Engineer: A phenylalanine sits on a loop of our target, a TIGR01244 family phosphatase from Betaproteobacteria. How does the nanobody meet it?

The target sequence is MNFPHRWLTEKLAIAGQITPNELAEIEQAGIKSVICNRPDGEGGHQQPTAEELRAAAAALNIQFAYLPISPFGGTPAQAIQLGNLMESMPAPMLVFCASGGRSMGLIGLASQLGHKLPT

The starting nanobody is EVQLVESGGGLVQPGRSLTLSCAASGFTISDYTMGWYRQAPGKQRELVAAIKDESANYADSVKGRFTISRDNAKNSIYLQMNSLRPEDTALYYCAAAREELQYTTVYWGQGTQVTVSS

A model of the two together, with the target as the first chain:
């Protein structure tokens, strides 16, 4: 994948904002699920909407979940929601926000609360 | 030293307006997402408004009544609160966040009290 990303496990990656065109690279990398942690409108008109990304993912048989998280951090309830998504959605998966740090923090909290990460 | 200093809180009657200010020091707000949180007694802290660049977002409960703005030259953000209601009574916090690939830097202010007496 030719955009900034990091694999946390063999089955779990984080990234910043992706575009509909980058979903082709995500599919080629074998990723089966994408979870969006970035609220719609946060980056203005240049930010693809969750629905635009959902449509592009659907065209490539990539499952898509929208779990928006405040830029100031997520809550324990949101970490539980993310943990449930990571346990139920097909691996490998990509979790993204604006730059990756918010998603990383929430994944860490979900793991701390006892959720298993895709491996 | 990083500081976020809120001001402008107070006691106001329902239906009135109030402007909160947050002055930042030790960092440049233009690189950060800036925002306002509030916490009422017995409730969880909730996001009220956030602004990054020219994009602002609001909680549903305040849309159309509150406006967040930033002044990069003064290194400050503001919250204009119109049509105040008793349920807006809370301690209001300024916050700043900058996200990296693997972590987020977050700063919090001490808070300023807003009381809307019925």

Analyst: Numbering each chain sequentially, that is target Phe72, surrounded by binder Thr33, Tyr37, Leu47, Ala95 and Ala97. The binder's CDR3 loop also meets the target stretch from Cys97 to Arg102. All structures and binding effects here are computed, and would need confirming by experiment.

Engineer: Call the best design at each point the parent. What does swapping binder alanine 95 to valine do?

Analyst: The modelled interface improves, and this becomes the parent. Both residues touch target Phe72 from the base of CDR3, but valine probably fills the space better. Binder Ala50 now meets the ring too.

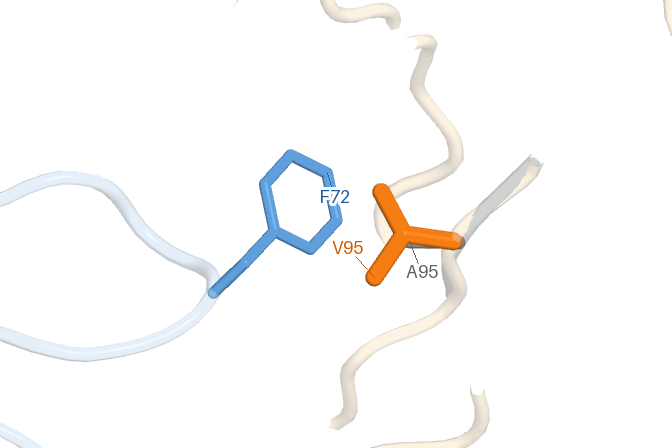
Alanine 95 to valine beside target Phe72, with the old side chain gray, the new one orange and the target blue. Throughout, dashed lines are the polar contacts of just the one model drawn; only those that persist from model to model count as bonds in the text.

Engineer: And binder glutamate 99 to glutamine?

Analyst: A large predicted loss. Glutamate hydrogen-bonds to the backbone of target Ala98, Ser99, Gly100 and Arg102, and forms a salt bridge with that arginine. The glutamine design has no reliable placement, suggesting that this site needs the negative charge.

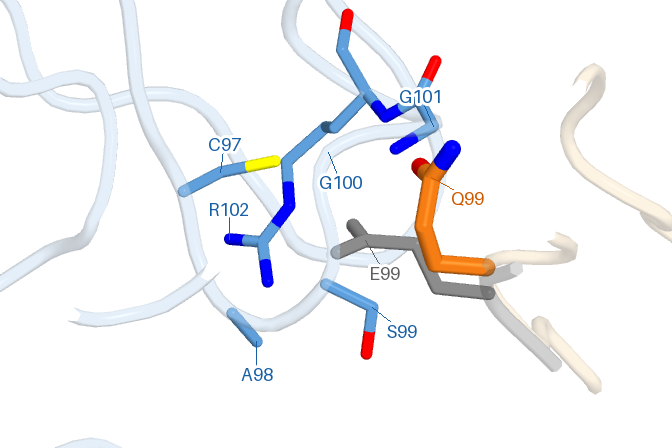
Glutamate 99 to glutamine, overlaid on the parent's pose, with target Cys97 through Arg102.

Engineer: What about binder tyrosine 103 to glycine?

Analyst: It ranks about level, so the parent stays. This CDR3 tyrosine only grazes target Gly101. Neighbouring contacts rearrange without it, but the ring appears dispensable.

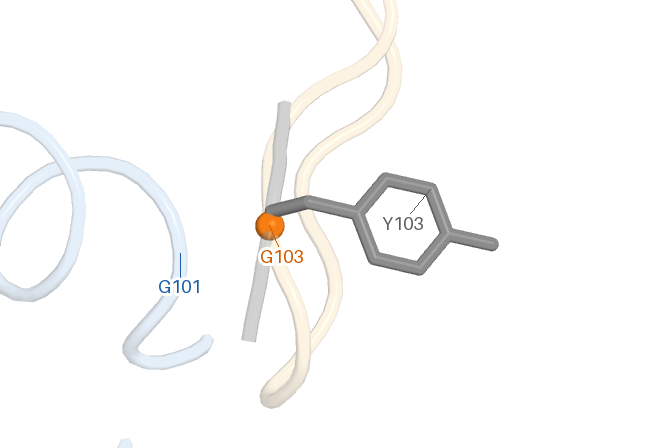
Tyrosine 103 to glycine near target Gly101.

Engineer: How does binder valine 95 to leucine fare?

Analyst: It ranks far lower. Valine rests against target Phe72, whereas leucine leaves the binding arrangement uncertain. The longer side chain may overcrowd the space around the ring.

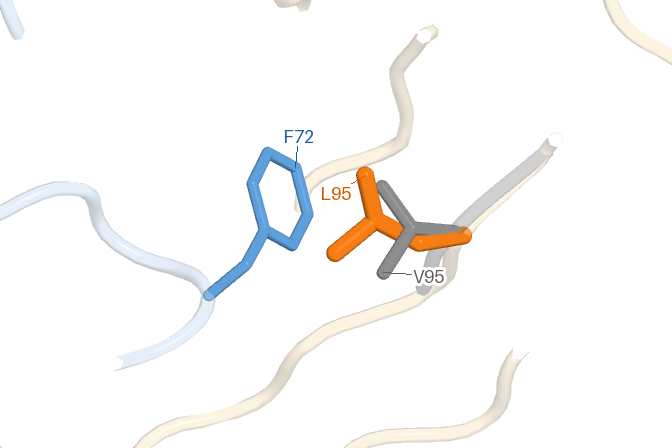
Valine 95 to leucine, overlaid on the parent's pose, with target Phe72.

Engineer: Suppose we swap binder glutamate 99 to aspartate?

Analyst: That is predicted to diminish binding. Aspartate keeps the salt bridge to target Arg102 and still bonds to the nearby backbone, but loses the bond to Ala98 and the packing against Arg102. Reach seems to matter alongside charge.

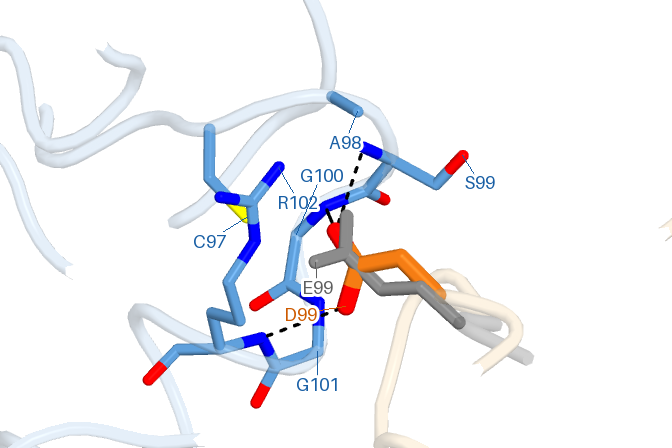
Glutamate 99 to aspartate with target Cys97 through Arg102.

Engineer: And binder glutamate 99 to valine?

Analyst: The modelled interface deteriorates sharply, and no dependable pose emerges. A nonpolar side chain cannot reproduce glutamate's hydrogen bonds or salt bridge, which probably accounts for it.

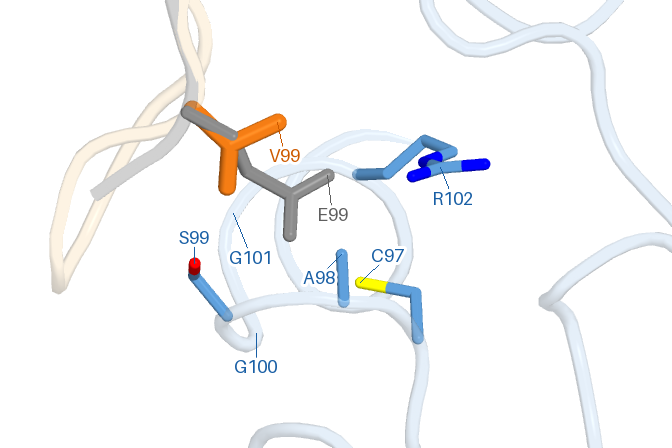
Glutamate 99 to valine, overlaid on the parent's pose, with target Cys97 through Arg102.

Engineer: In CDR1, what comes of threonine 33 to glutamate?

Analyst: A large predicted loss. Threonine lies against target Pro71 and Phe72, while this design cannot be placed with confidence. A longer, charged group presumably suits that nonpolar patch poorly.

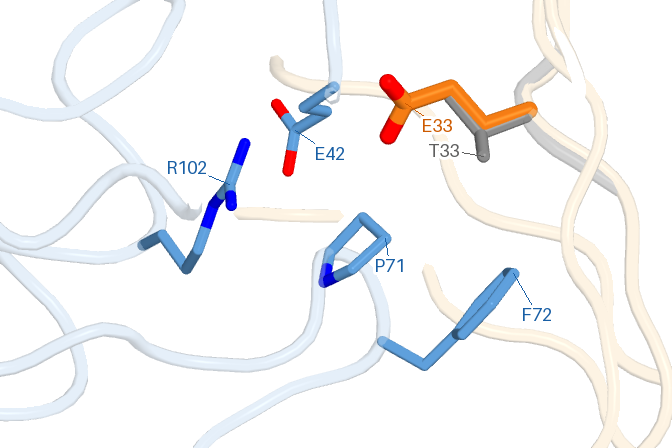
Threonine 33 to glutamate, overlaid on the parent's pose, with target Glu42, Pro71, Phe72 and Arg102.

Engineer: Back in CDR3, threonine 104 to aspartate?

Analyst: This design ranks far lower. Threonine hydrogen-bonds to the backbone of target Arg102, and aspartate yields no trustworthy pose. Partly burying a charge may be costly here, even with an arginine nearby.

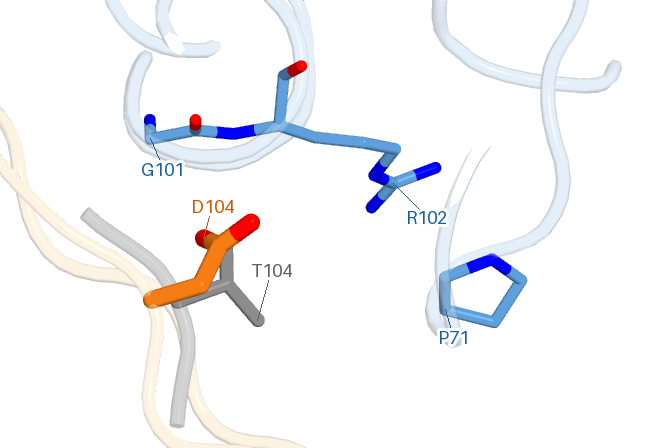
Threonine 104 to aspartate with target Pro71, Gly101 and Arg102.

Engineer: And binder threonine 104 to leucine?

Analyst: It is predicted to boost binding greatly, and becomes the parent. Leucine trades the backbone hydrogen bond for packing against target Arg102, while binder Leu101 gains contact with target Ala15. Nonpolar bulk seems more useful at this spot than a polar bond.

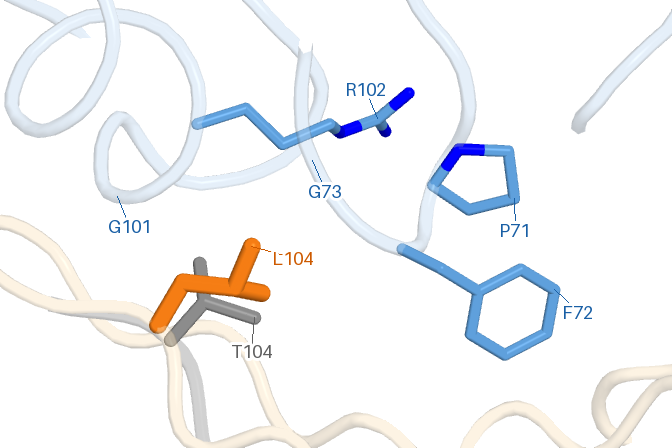
Threonine 104 to leucine with target Pro71, Phe72, Gly73, Gly101 and Arg102.

Engineer: What about binder glutamine 102 to tyrosine?

Analyst: The modelled interface deteriorates. Glutamine leans on target Arg6, which tyrosine only brushes, and binder Leu101 loses its packing with target His5 and Ala15. The rigid ring may unsettle this part of CDR3.

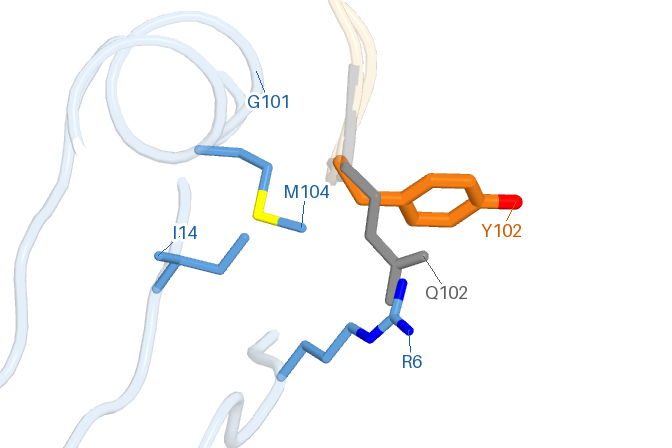
Glutamine 102 to tyrosine with target Arg6, Ile14, Gly101 and Met104.

Engineer: How does binder leucine 101 to tyrosine do?

Analyst: It ranks far lower. Tyrosine reaches target Pro4, His5 and Arg6 and adds hydrogen bonds there, but gives up leucine's contact with target Ala15 and its backbone bond to target Gly101. The new contacts may come at the cost of displacing the loop.

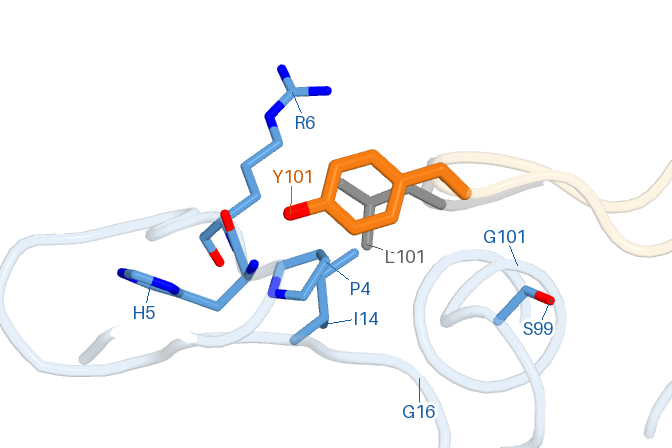
Leucine 101 to tyrosine with target residues including Pro4, His5, Arg6 and Gly101.

Engineer: And binder tyrosine 103 to arginine?

Analyst: Predicted binding is essentially unchanged, and tyrosine stays. Either residue merely skims target Gly101, consistent with a side chain that contributes little.

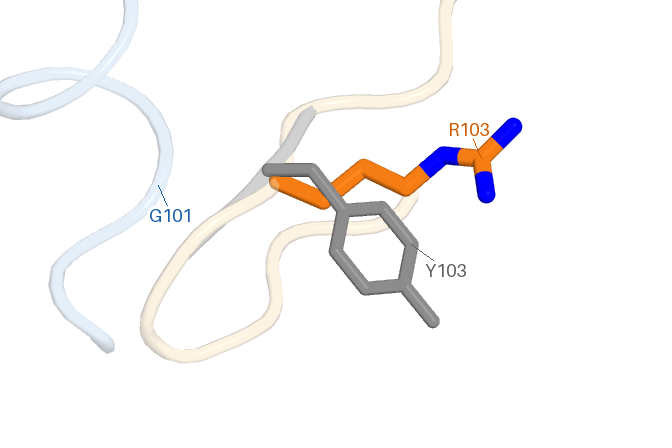
Tyrosine 103 to arginine near target Gly101.

Engineer: What happens with binder leucine 101 to phenylalanine?

Analyst: There is a predicted loss. The backbone bond to target Gly101 survives, but packing shifts from target Ala15 toward Pro4 and Arg6. Even without a hydroxyl, a ring seems to fit less well than leucine.

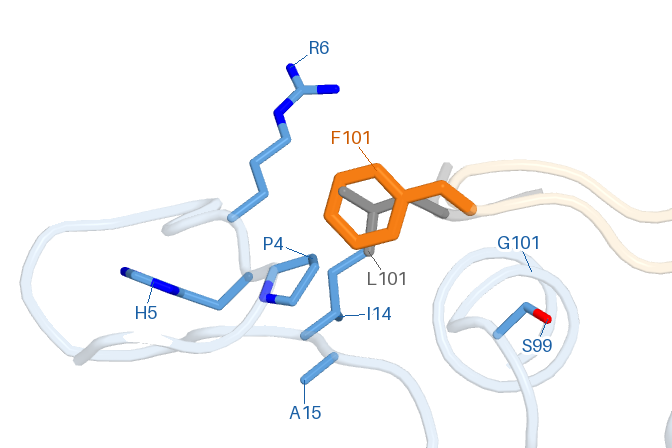
Leucine 101 to phenylalanine with target residues including Pro4, His5, Arg6 and Ala15.

Engineer: And binder glutamate 100 to asparagine?

Analyst: A predicted gain, making this the parent. Both residues bond to target Gly101 through their backbones. Next door, binder Leu101 loses its own bond to Gly101 but gains packing with target Pro4 and a backbone bond to target Arg6. Removing a negative charge beside binder Glu99 may let the loop settle differently.

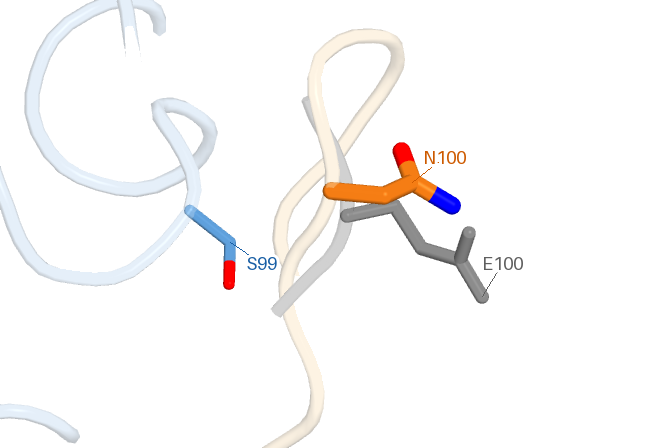
Glutamate 100 to asparagine near target Ser99.

Engineer: What about binder glutamate 99 to tyrosine?

Analyst: That is predicted to diminish binding severely. Glutamate holds the target backbone from Ser99 to Arg102 and pairs with the arginine, whereas tyrosine gives no credible placement. It is probably too bulky, besides lacking the charge.

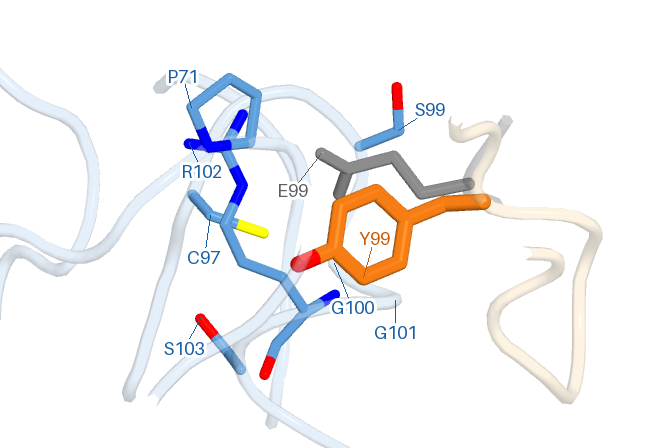
Glutamate 99 to tyrosine, overlaid on the parent's pose, with target Pro71, Cys97 and Ser99 through Ser103.

Engineer: Suppose we swap binder asparagine 100 to serine?

Analyst: The modelled interface holds steady, and asparagine is kept. The backbone bond to target Gly101 persists, so either small neutral side chain appears adequate.

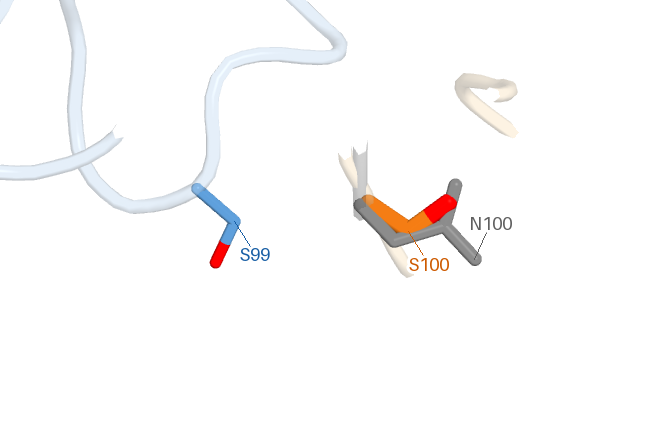
Asparagine 100 to serine near target Ser99.

Engineer: And binder leucine 101 to isoleucine?

Analyst: It ranks lower. In this parent, leucine spans target Pro4, His5, Arg6, Ile14 and Ala15, of which isoleucine retains only Ile14 and Ala15. Branching closer to the backbone probably limits its spread across the patch.

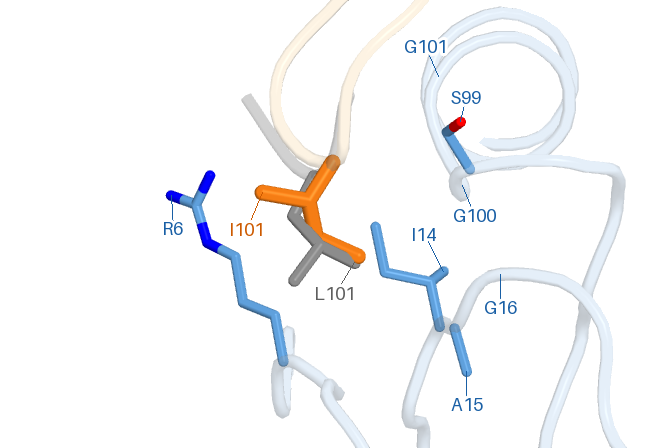
Leucine 101 to isoleucine with target residues including Arg6, Ile14, Ala15 and Ser99.

Engineer: How does binder leucine 101 to phenylalanine fare on this parent?

Analyst: The modelled interface deteriorates markedly. Phenylalanine loses contact with target Ile14 and the backbone bonds to target Arg6 and Ser99, while binder Glu99 lets go of target Gly101. The ring may disturb the nearby charged anchor as well as its own site.

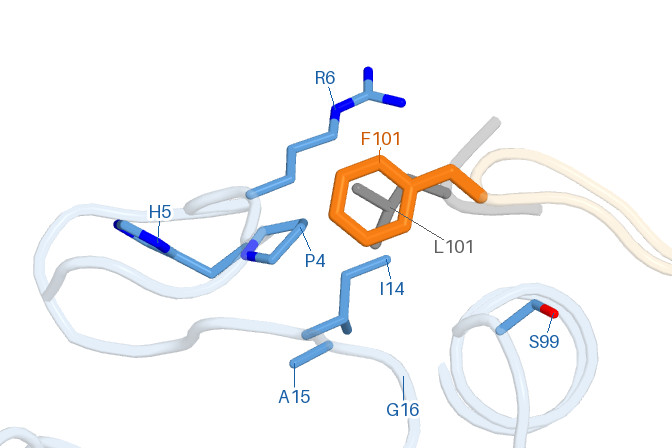
Leucine 101 to phenylalanine with target residues including Arg6, Ile14, Ala15 and Ser99.

Engineer: In CDR2, what about serine 55 to histidine?

Analyst: There is no clear predicted change, so serine remains. Its hydrogen bond to the backbone of target Glu42 gives way to packing against Gly43 and Gly44, apparently an even trade.

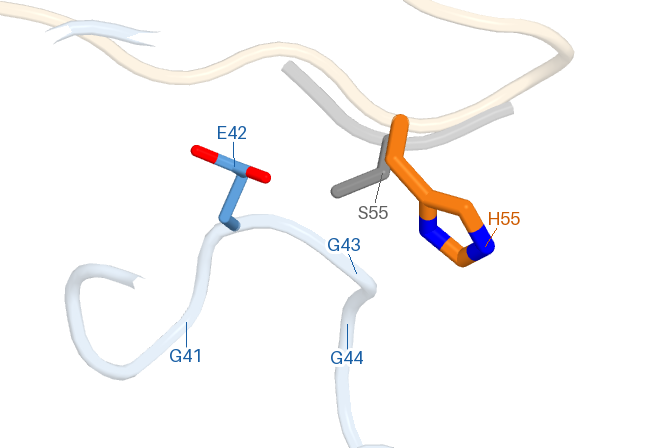
Serine 55 to histidine with target Gly41 through Gly44.

Engineer: Which design comes out best overall?

Analyst: The one combining alanine 95 to valine, threonine 104 to leucine and glutamate 100 to asparagine. It ranks far higher than the start, and its interface is predicted with confidence.

Its sequence is EVQLVESGGGLVQPGRSLTLSCAASGFTISDYTMGWYRQAPGKQRELVAAIKDESANYADSVKGRFTISRDNAKNSIYLQMNSLRPEDTALYYCVAARENLQYLTVYWGQGTQVTVSS

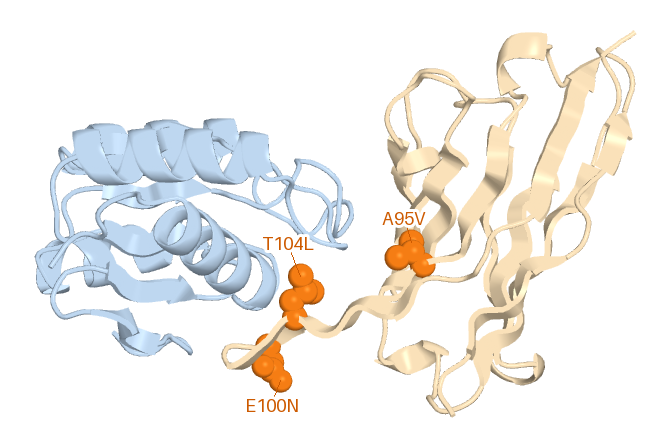
The whole complex, with the target pale blue, the binder pale orange and the side chains that differ from the start as orange spheres.

Engineer: So what does this target want from a binder?

Analyst: The predictions favor glutamate at binder position 99, with the charge and reach to engage target Arg102 and the backbone leading up to it. Aspartate falls short, and the neutral replacements fall much further. They also favor a snug, largely nonpolar enclosure for target Phe72, formed by binder Thr33, Tyr37, Leu47, Ala50, Val95 and Ala97. There, avoid leucine at 95 and glutamate at 33.

Elsewhere in the binder, leucine is preferred at 101, across the target patch around Arg6 and Ile14, over isoleucine or an aromatic ring. Leucine is also preferred at 104, beside target Gly101 and Arg102, over threonine and especially aspartate. Binder position 100 does best with a small neutral polar residue, and 102 with glutamine rather than tyrosine, while 55 and 103 appear to leave room for variation.